# Mutating a nanobody against a DUF2845 domain-containing protein

The target is a DUF2845 domain-containing protein from Pseudomonadota: MRSALLIGLTVVAATVAGPAHADGMRCGSRLVRDGDARAEVRAFCGEPADVQTRTILRRPTYTVGGRIFYSGDGLIEIPVETWTYNFGPNKLMRRVRFIDGIVEEVETLGYGYNDPQRGSYAGR

The starting nanobody, numbered sequentially rather than by an antibody scheme: QLQLVESGGGLVQAGGSLRLSCTASGSTYIMGWFRQGPGKEREFVASINVGSGRTYYVDSVKGRFTISRDNAKNTLYLQMNSLKSEDTAVYYCAAVTDQYDNDLAHWGKGTRVTVSS

Predicted starting complex, target first:
């Protein structure tokens, strides 16, 4: 008789979750994750140790029924900012990339460093 | 409570090799190695993200040390090659258990590595 085993469900699908999830960043009692606004990150975490800024050109889009359409032929400039936070020598550094003022990604870097020119570290 | 137990330290001649191990009693997000040499502050050595496998190293050990992990055994390794007297230190395993945590909340007791000239 057939065993309906389908299943191979060993769906190991669970196996790949790691890379699909963006890292986050805790600042005091608040959390930073993809989708957060730049102003919120600054309010929660303070000024970063480094800021890199560039722009990209994109055709604007809109969505109807889950499908993406271009809203015109012109290009607009979209700011991209990358903020690096140093929380001190025994804490992880984080890098936050913003596209159009919204957190696109939080990346975990190595451990921080002592910065004697700062009275305190970000993320207080 | 997460416990981290290091082993593998010892006395070795310069140019030699040693492998440190650290076994964790529970789930971890990032694991890493720190060291504190005589009269020095504790410094970062290497880390690995448990899920992605991404690694980081302090410049002074790049090319000589390799961090790796056996997920089935929940064990972190540090392969140390071409050891120098400057590598003499107590080596600590440390872990972060949550993707949001920036703080090292979990430390082992350390294992001593002495590199003789």
């Amino acid at each position: 008789m057939r065993s309906a085993l389908l299943i191979g469900l060993t769906v190991v699908a669970a196996t790949v979750a790691g890379p699909a999830h963006a890292d986050g960043m805790r600042c005091g009692s608040r959390l930073v994750r993809d989708g957060d606004a730049r102003a919120e990150v600054r309010a929660f975490c303070g000024e970063p140790a480094d800021v890199q800024t560039r722009t990209i050109l994109r055709r604007p889009t809109y969505t109807v029924g889950g499908r993406i359409f271009y809203s015109g032929d012109g290009l607009i400039e979209i700011p991209v900012e990358t903020w690096t936070y140093n929380f001190g020598p025994n804490k992880l550094m984080r890098r936050v990339r913003f596209i159009d003022g919204i957190v696109e990604e939080v990346e975990t870097l190595g451990y921080g460093y002592n910065d004697p020119q700062r009275g305190s570290y970000a993320g207080r | 409570q997460l416990q981290l137990v290091e082993s593998g330290g010892g006395l070795v001649q310069a140019g030699g090799s040693l492998r440190l191990s650290c076994t964790a009693s529970g789930s971890t997000y990032i694991m890493g190695w720190f060291r504190q040499g005589p009269g020095k502050e504790r410094e970062f050595v290497a880390s690995i993200n448990v899920g992605s496998g991404r690694t980081y190293y302090v410049d002074s050990v790049k090319g000589r040390f390799t961090i790796s992990r056996d997920n089935a055994k929940n064990t972190l390794y540090l392969q140390m090659n071409s050891l120098k007297s400057e590598d003499t230190a107590v080596y600590y395993c440390a872990a972060v258990t949550d993707q949001y945590d920036n703080d090292l909340a979990h430390w082992g007791k350390g294992t001593r590595v002495t590199v003789s000239s």

All structures and effects on binding here are a model's predictions, not measurements.

## R54H/Y56T/L104M

In the starting nanobody, our first template, Arg54 forms a salt bridge with target Glu107, Tyr56 lies along target Thr108 to Gly110, and Leu104 touches target Tyr111. Changing all three makes for a worse predicted binder. The model cannot place this mutant reliably, and no single mutation can take the blame.

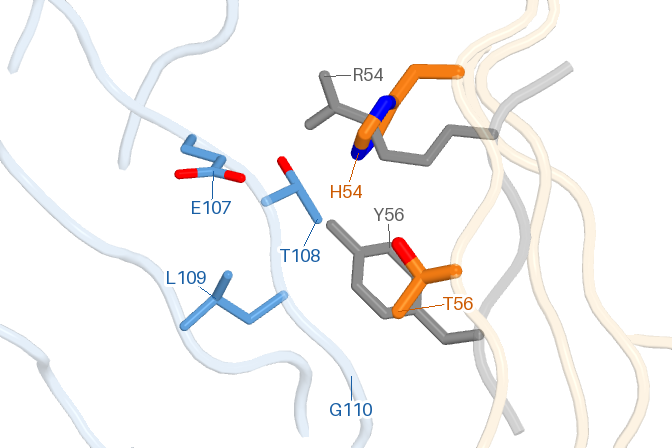
Y56T and R54H beside target Glu107 to Gly110, with old side chains gray, new ones orange and target residues blue. These views use one predicted model apiece and draw its polar contacts as dashes; only those that persist from model to model count as bonds in the text.

## N49D/R54N

Both positions lie in the binder's second loop, CDR2, where Asn49 grazes target Asp23 and Arg54 pairs with target Glu107. The mutant is predicted to bind more loosely than the template. Its placement is uncertain, but making the loop more negative probably suits these acidic neighbors poorly.

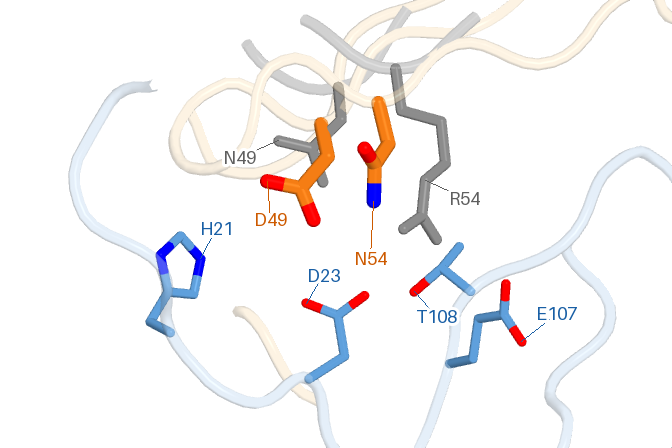
N49D and R54N with target His21, Asp23, Glu107 and Thr108.

## S47R

Binder Ser47, just before CDR2, only brushes target Tyr111. Adding S47R should weaken binding, according to the model. No dependable complex emerges, perhaps because arginine needs more room than this spot offers.

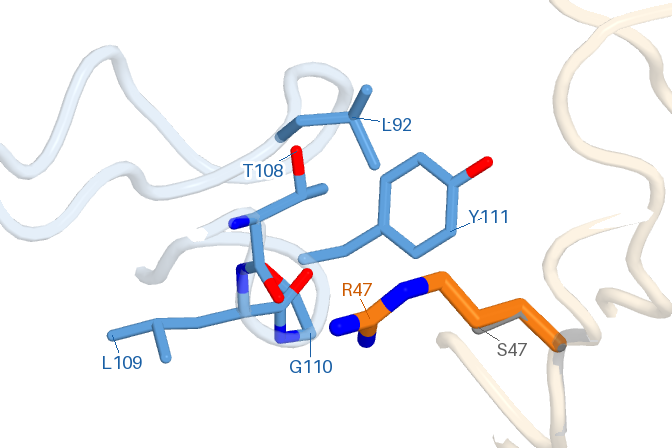
S47R, overlaid on the template's pose, near target Leu92 and Thr108 to Tyr111.

## D101F

Asp101, in the binder's CDR3 loop, makes a salt bridge with target Arg26 and a backbone hydrogen bond to target Arg94. Per the model, D101F probably lowers affinity. The new contacts are unclear, but phenylalanine cannot replace a negative charge beside these arginines.

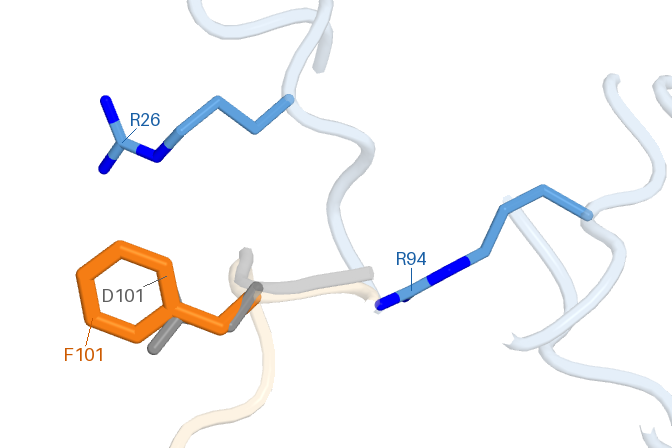
D101F with target Arg26 and Arg94.

## Q99S/N102G

Binder Gln99 hydrogen-bonds through its backbone to target Gly24 and Arg94. Binder Asn102 touches target Phe87 and hydrogen-bonds to Arg26, Leu92 and Arg94. Our model estimates that Q99S/N102G diminishes binding. Without a trustworthy structure, we cannot tell which mutation matters.

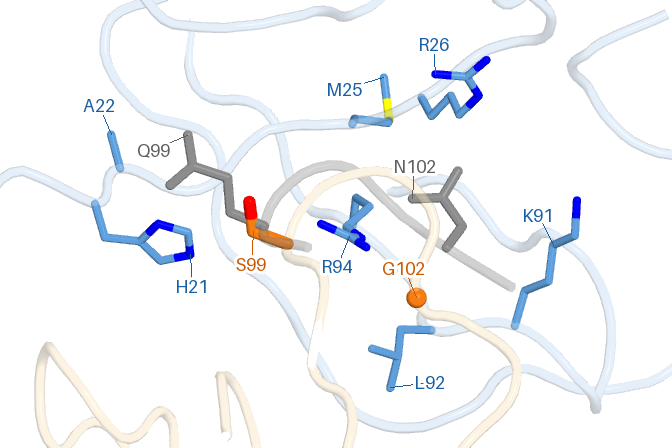
Q99S and N102G with target Ala22, Arg26, Leu92 and Arg94.

## Y56V

Binder Tyr56, just past CDR2, hydrogen-bonds to the target's Thr108 backbone and rests against Leu109 and Gly110. Y56V yields a binder expected to grip less firmly than the template. No clear binding mode appears. Valine, like threonine earlier, may be too short to cover this strand.

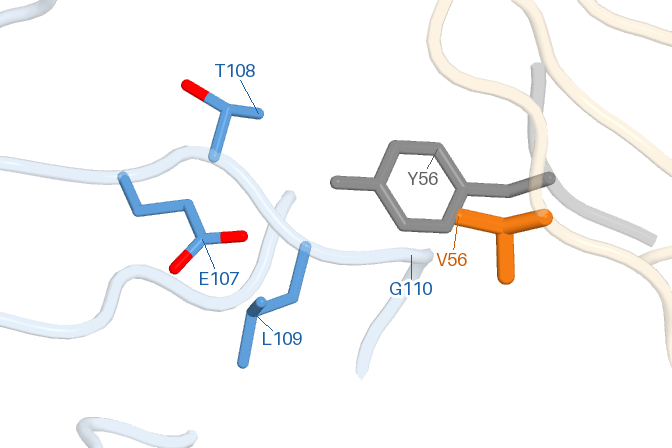
Y56V beside target Glu107 to Gly110.

## I30R/Y100V

Ile30, in the binder's CDR1, touches target Leu92 and Thr108. Binder Tyr100 rests on target Gly24 and Leu31 and pairs backbones with Arg26. This combination makes for a worse computed binder. Its geometry is unresolved, and either mutation could cost hydrophobic contact.

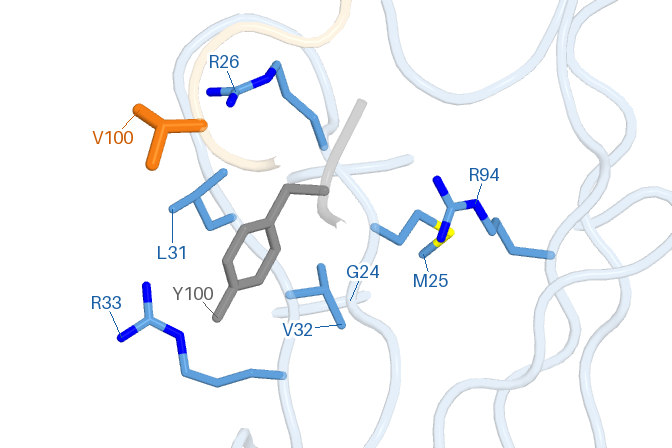
Y100V, overlaid on the template's pose, near target Gly24, Arg26 and Leu31.

## N102D

Binder Asn102 hydrogen-bonds to target Arg94 and the backbones of Arg26 and Leu92. With aspartate there, predicted binding is looser than the template's. The model finds no convincing fit. Aspartate has a similar shape, so its charge or the loss of a hydrogen-bond donor may be responsible.

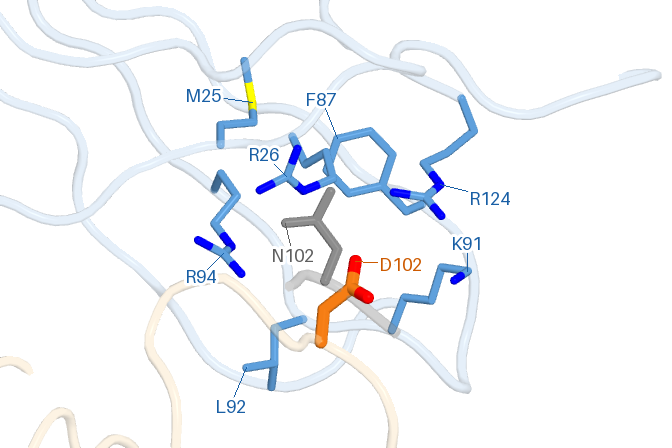
N102D with target Arg26, Phe87, Leu92 and Arg94.

## I30F/Y56W

Binder Ile30 contacts target Leu92 and Thr108, while binder Tyr56 covers target Thr108 to Gly110. Enlarging both is expected to tighten binding, and this mutant becomes the template.

Phe30 keeps the same partners. Trp56 gives up the hydrogen bond and lies against target Glu107 and Thr108, and binder Leu104 now reaches target Leu92. Broader rings plausibly cover these strands better, though neither mutation can be credited alone.

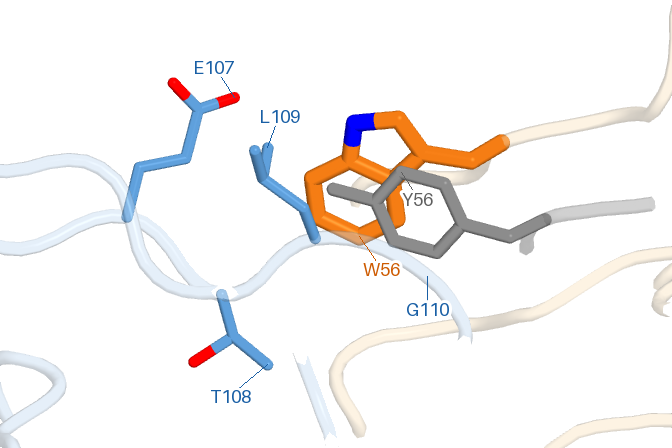
Y56W beside target Glu107 to Gly110.

## Y29R/N102V

Tyr29, in CDR1, touches and hydrogen-bonds to target Asp23, while binder Asn102 contacts target Arg26, Phe87, Leu92 and Arg94. Per the model, the pair probably lowers affinity sharply. No credible complex remains to show why, although branched, nonpolar valine may fit CDR3 poorly.

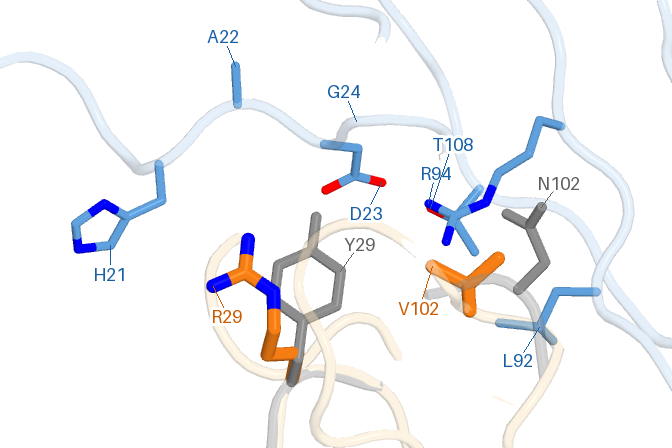
N102V and Y29R, overlaid on the template's pose, near target Asp23, Leu92 and Arg94.

## Y100V

Binder Tyr100, which sits against target Gly24 and Leu31, now changes alone. Our model estimates that Y100V greatly diminishes binding. The mutant has no reliable placement, but the ring's packing likely helps hold this residue's backbone against target Arg26. This mutation may also account for the I30R/Y100V result.

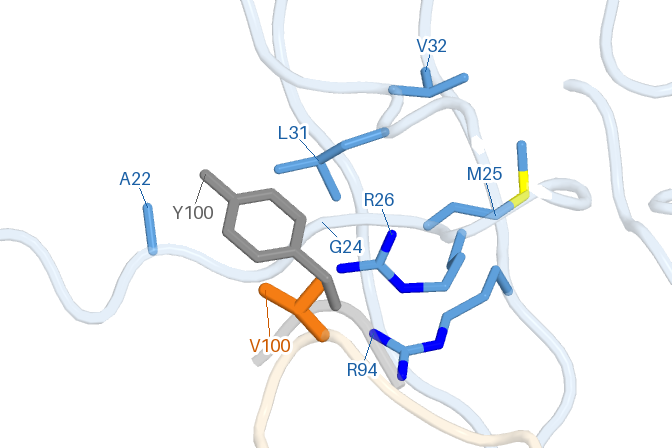
Y100V with target Gly24, Arg26, Leu31 and Arg94.

## Q99R/N102G

In this template, binder Gln99 hydrogen-bonds to target Ala22, Gly24 and Arg94, and binder Asn102 still meets target Arg26, Phe87, Leu92 and Arg94. The mutant is predicted to grip about as firmly, so the template stays.

Arg99 hydrogen-bonds to target His21 and forms a salt bridge with Asp23. Gly102 keeps only its backbone bond to target Leu92, and binder Asp101 loses its links to target Arg26 and Arg94. The gains and losses may cancel.

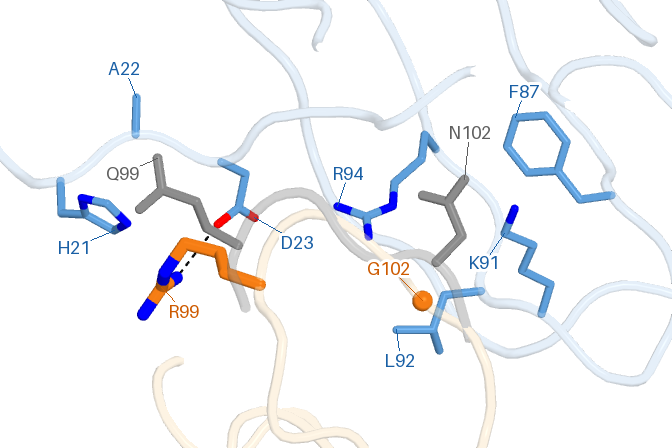
Q99R and N102G with target His21, Asp23, Leu92 and Arg94.

## Y29R

Binder Tyr29 offers target Asp23 an uncharged hydrogen bond and some packing. By itself, Y29R makes for a far better predicted binder, which becomes the template.

Arg29 forms a salt bridge with Asp23, touches target His21 and hydrogen-bonds to its backbone. The charge pairing apparently outweighs losses elsewhere, including the contacts of binder Val96 and Leu104 with target Leu92. This points to N102V as the problem in Y29R/N102V.

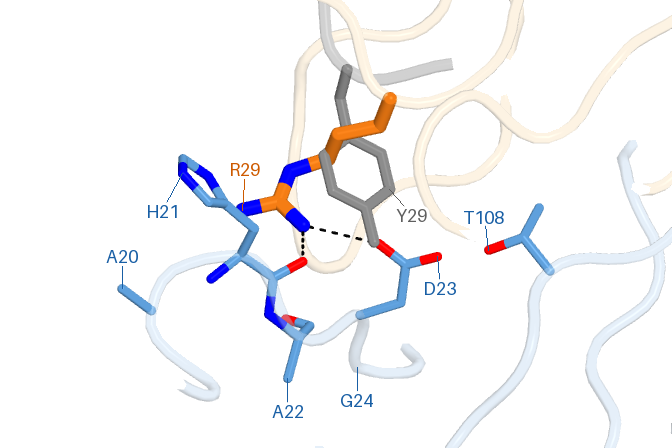
Y29R with target His21, Ala22 and Asp23.

## R54Y/D101S/N102Y

Binder Arg54 pairs with target Glu107 but also sits near the target's like-charged Arg95. Binder Asp101 pairs with target Arg26, and binder Asn102 nestles against target Lys91 and Leu92. The triple mutant is computed to bind far more loosely than the template. Its contacts cannot be trusted, but lost salt bridges and crowding at position 102 are plausible causes.

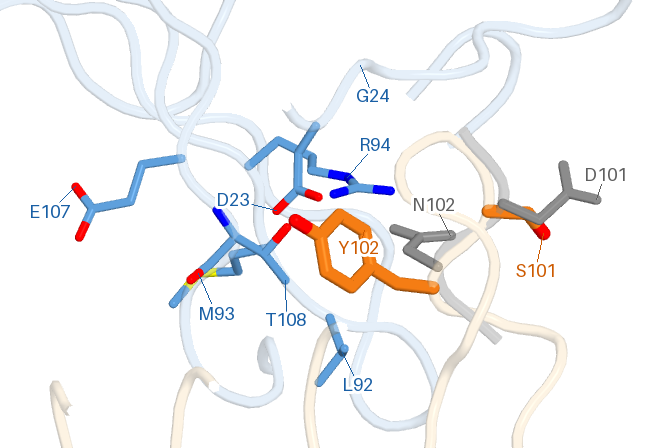
N102Y and D101S, overlaid on the template's pose, near target Leu92, Met93 and Arg94.

## F30Q/Q99R/L104T

Binder Phe30 touches target Leu92, Thr108 and Leu109, Gln99 runs along target Ala22 to Gly24, and Leu104 meets target Tyr111. Adding these mutations should tighten predicted binding, and the mutant becomes the template.

Gln30 still touches Leu92 and hydrogen-bonds to the Leu109 backbone, while Thr104 hydrogen-bonds to Tyr111. Arg99 adds contact with target His21 and a backbone bond to target Arg94, and binder Val96 returns to Leu92. The added polar contacts may explain the gain, which belongs to the mutations as a group.

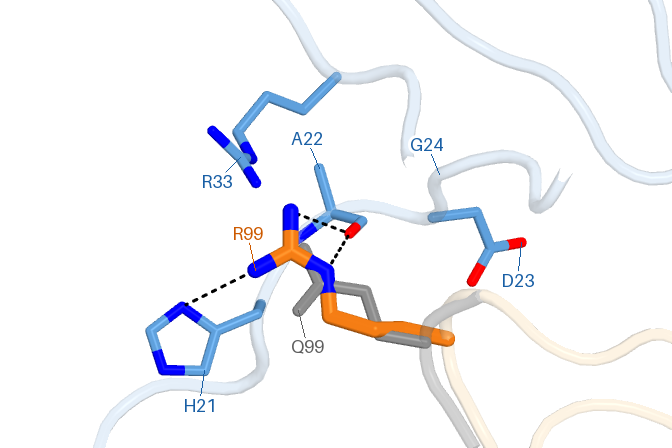
Q99R with target His21 to Gly24 and Arg33.

## D103E

Asp103, in CDR3, rests against target Lys91 and forms a salt bridge with it. Per the model, D103E probably leaves affinity about the same, so the template keeps aspartate. Glu103 touches Lys91 without the salt bridge, suggesting that this exact pairing contributes little.

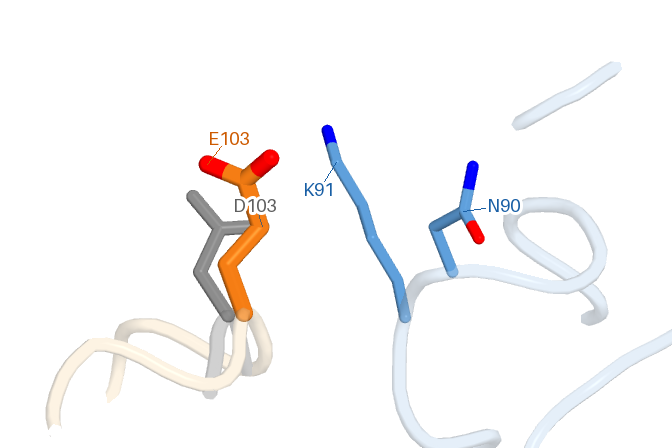
D103E with target Asn90 and Lys91.

## What the predictions favor

The best design carries Y29R/I30Q/Y56W/Q99R/L104T. It is predicted to bind far better than the start, with moderate confidence in the modelled interface.

Its sequence: QLQLVESGGGLVQAGGSLRLSCTASGSTRQMGWFRQGPGKEREFVASINVGSGRTWYVDSVKGRFTISRDNAKNTLYLQMNSLKSEDTAVYYCAAVTDRYDNDTAHWGKGTRVTVSS

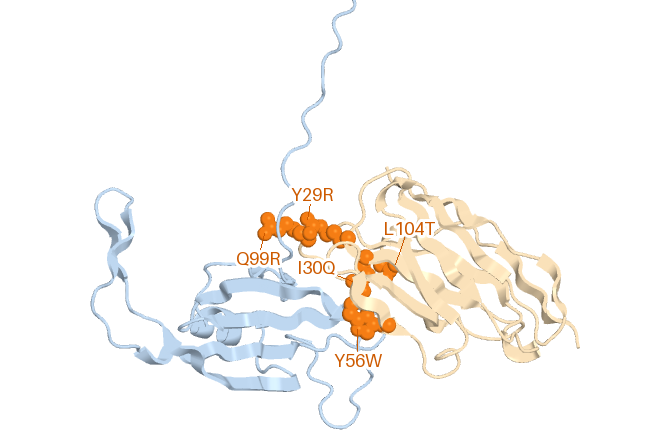
The final complex, with the target pale blue, the binder pale orange and side chains that differ from the start as orange spheres.

Around the target's His21 to Gly24 loop, the predictions favor positive charge. Arginine at binder position 29, paired with target Asp23, is the clearest single gain. Arg99 also fits there, though it is only tested in combinations.

In CDR3, they favor aromatic Tyr100 against target Gly24 and Leu31, acidic Asp101 facing target Arg26, and compact, neutral Asn102 beside target Leu92. Position 103 accepts either acidic residue.

Along target Glu107 to Tyr111, they favor a large aromatic residue at binder position 56, with binder Phe34 and Phe44 against Tyr111 and room for hydrogen-bonding side chains at 30 and 104. Binder Arg54 seems worth keeping opposite Glu107, although it is never changed alone.

The predictions argue against short side chains at binder position 56, valine at 100, phenylalanine at 101, arginine at 47, and aspartate or valine at 102.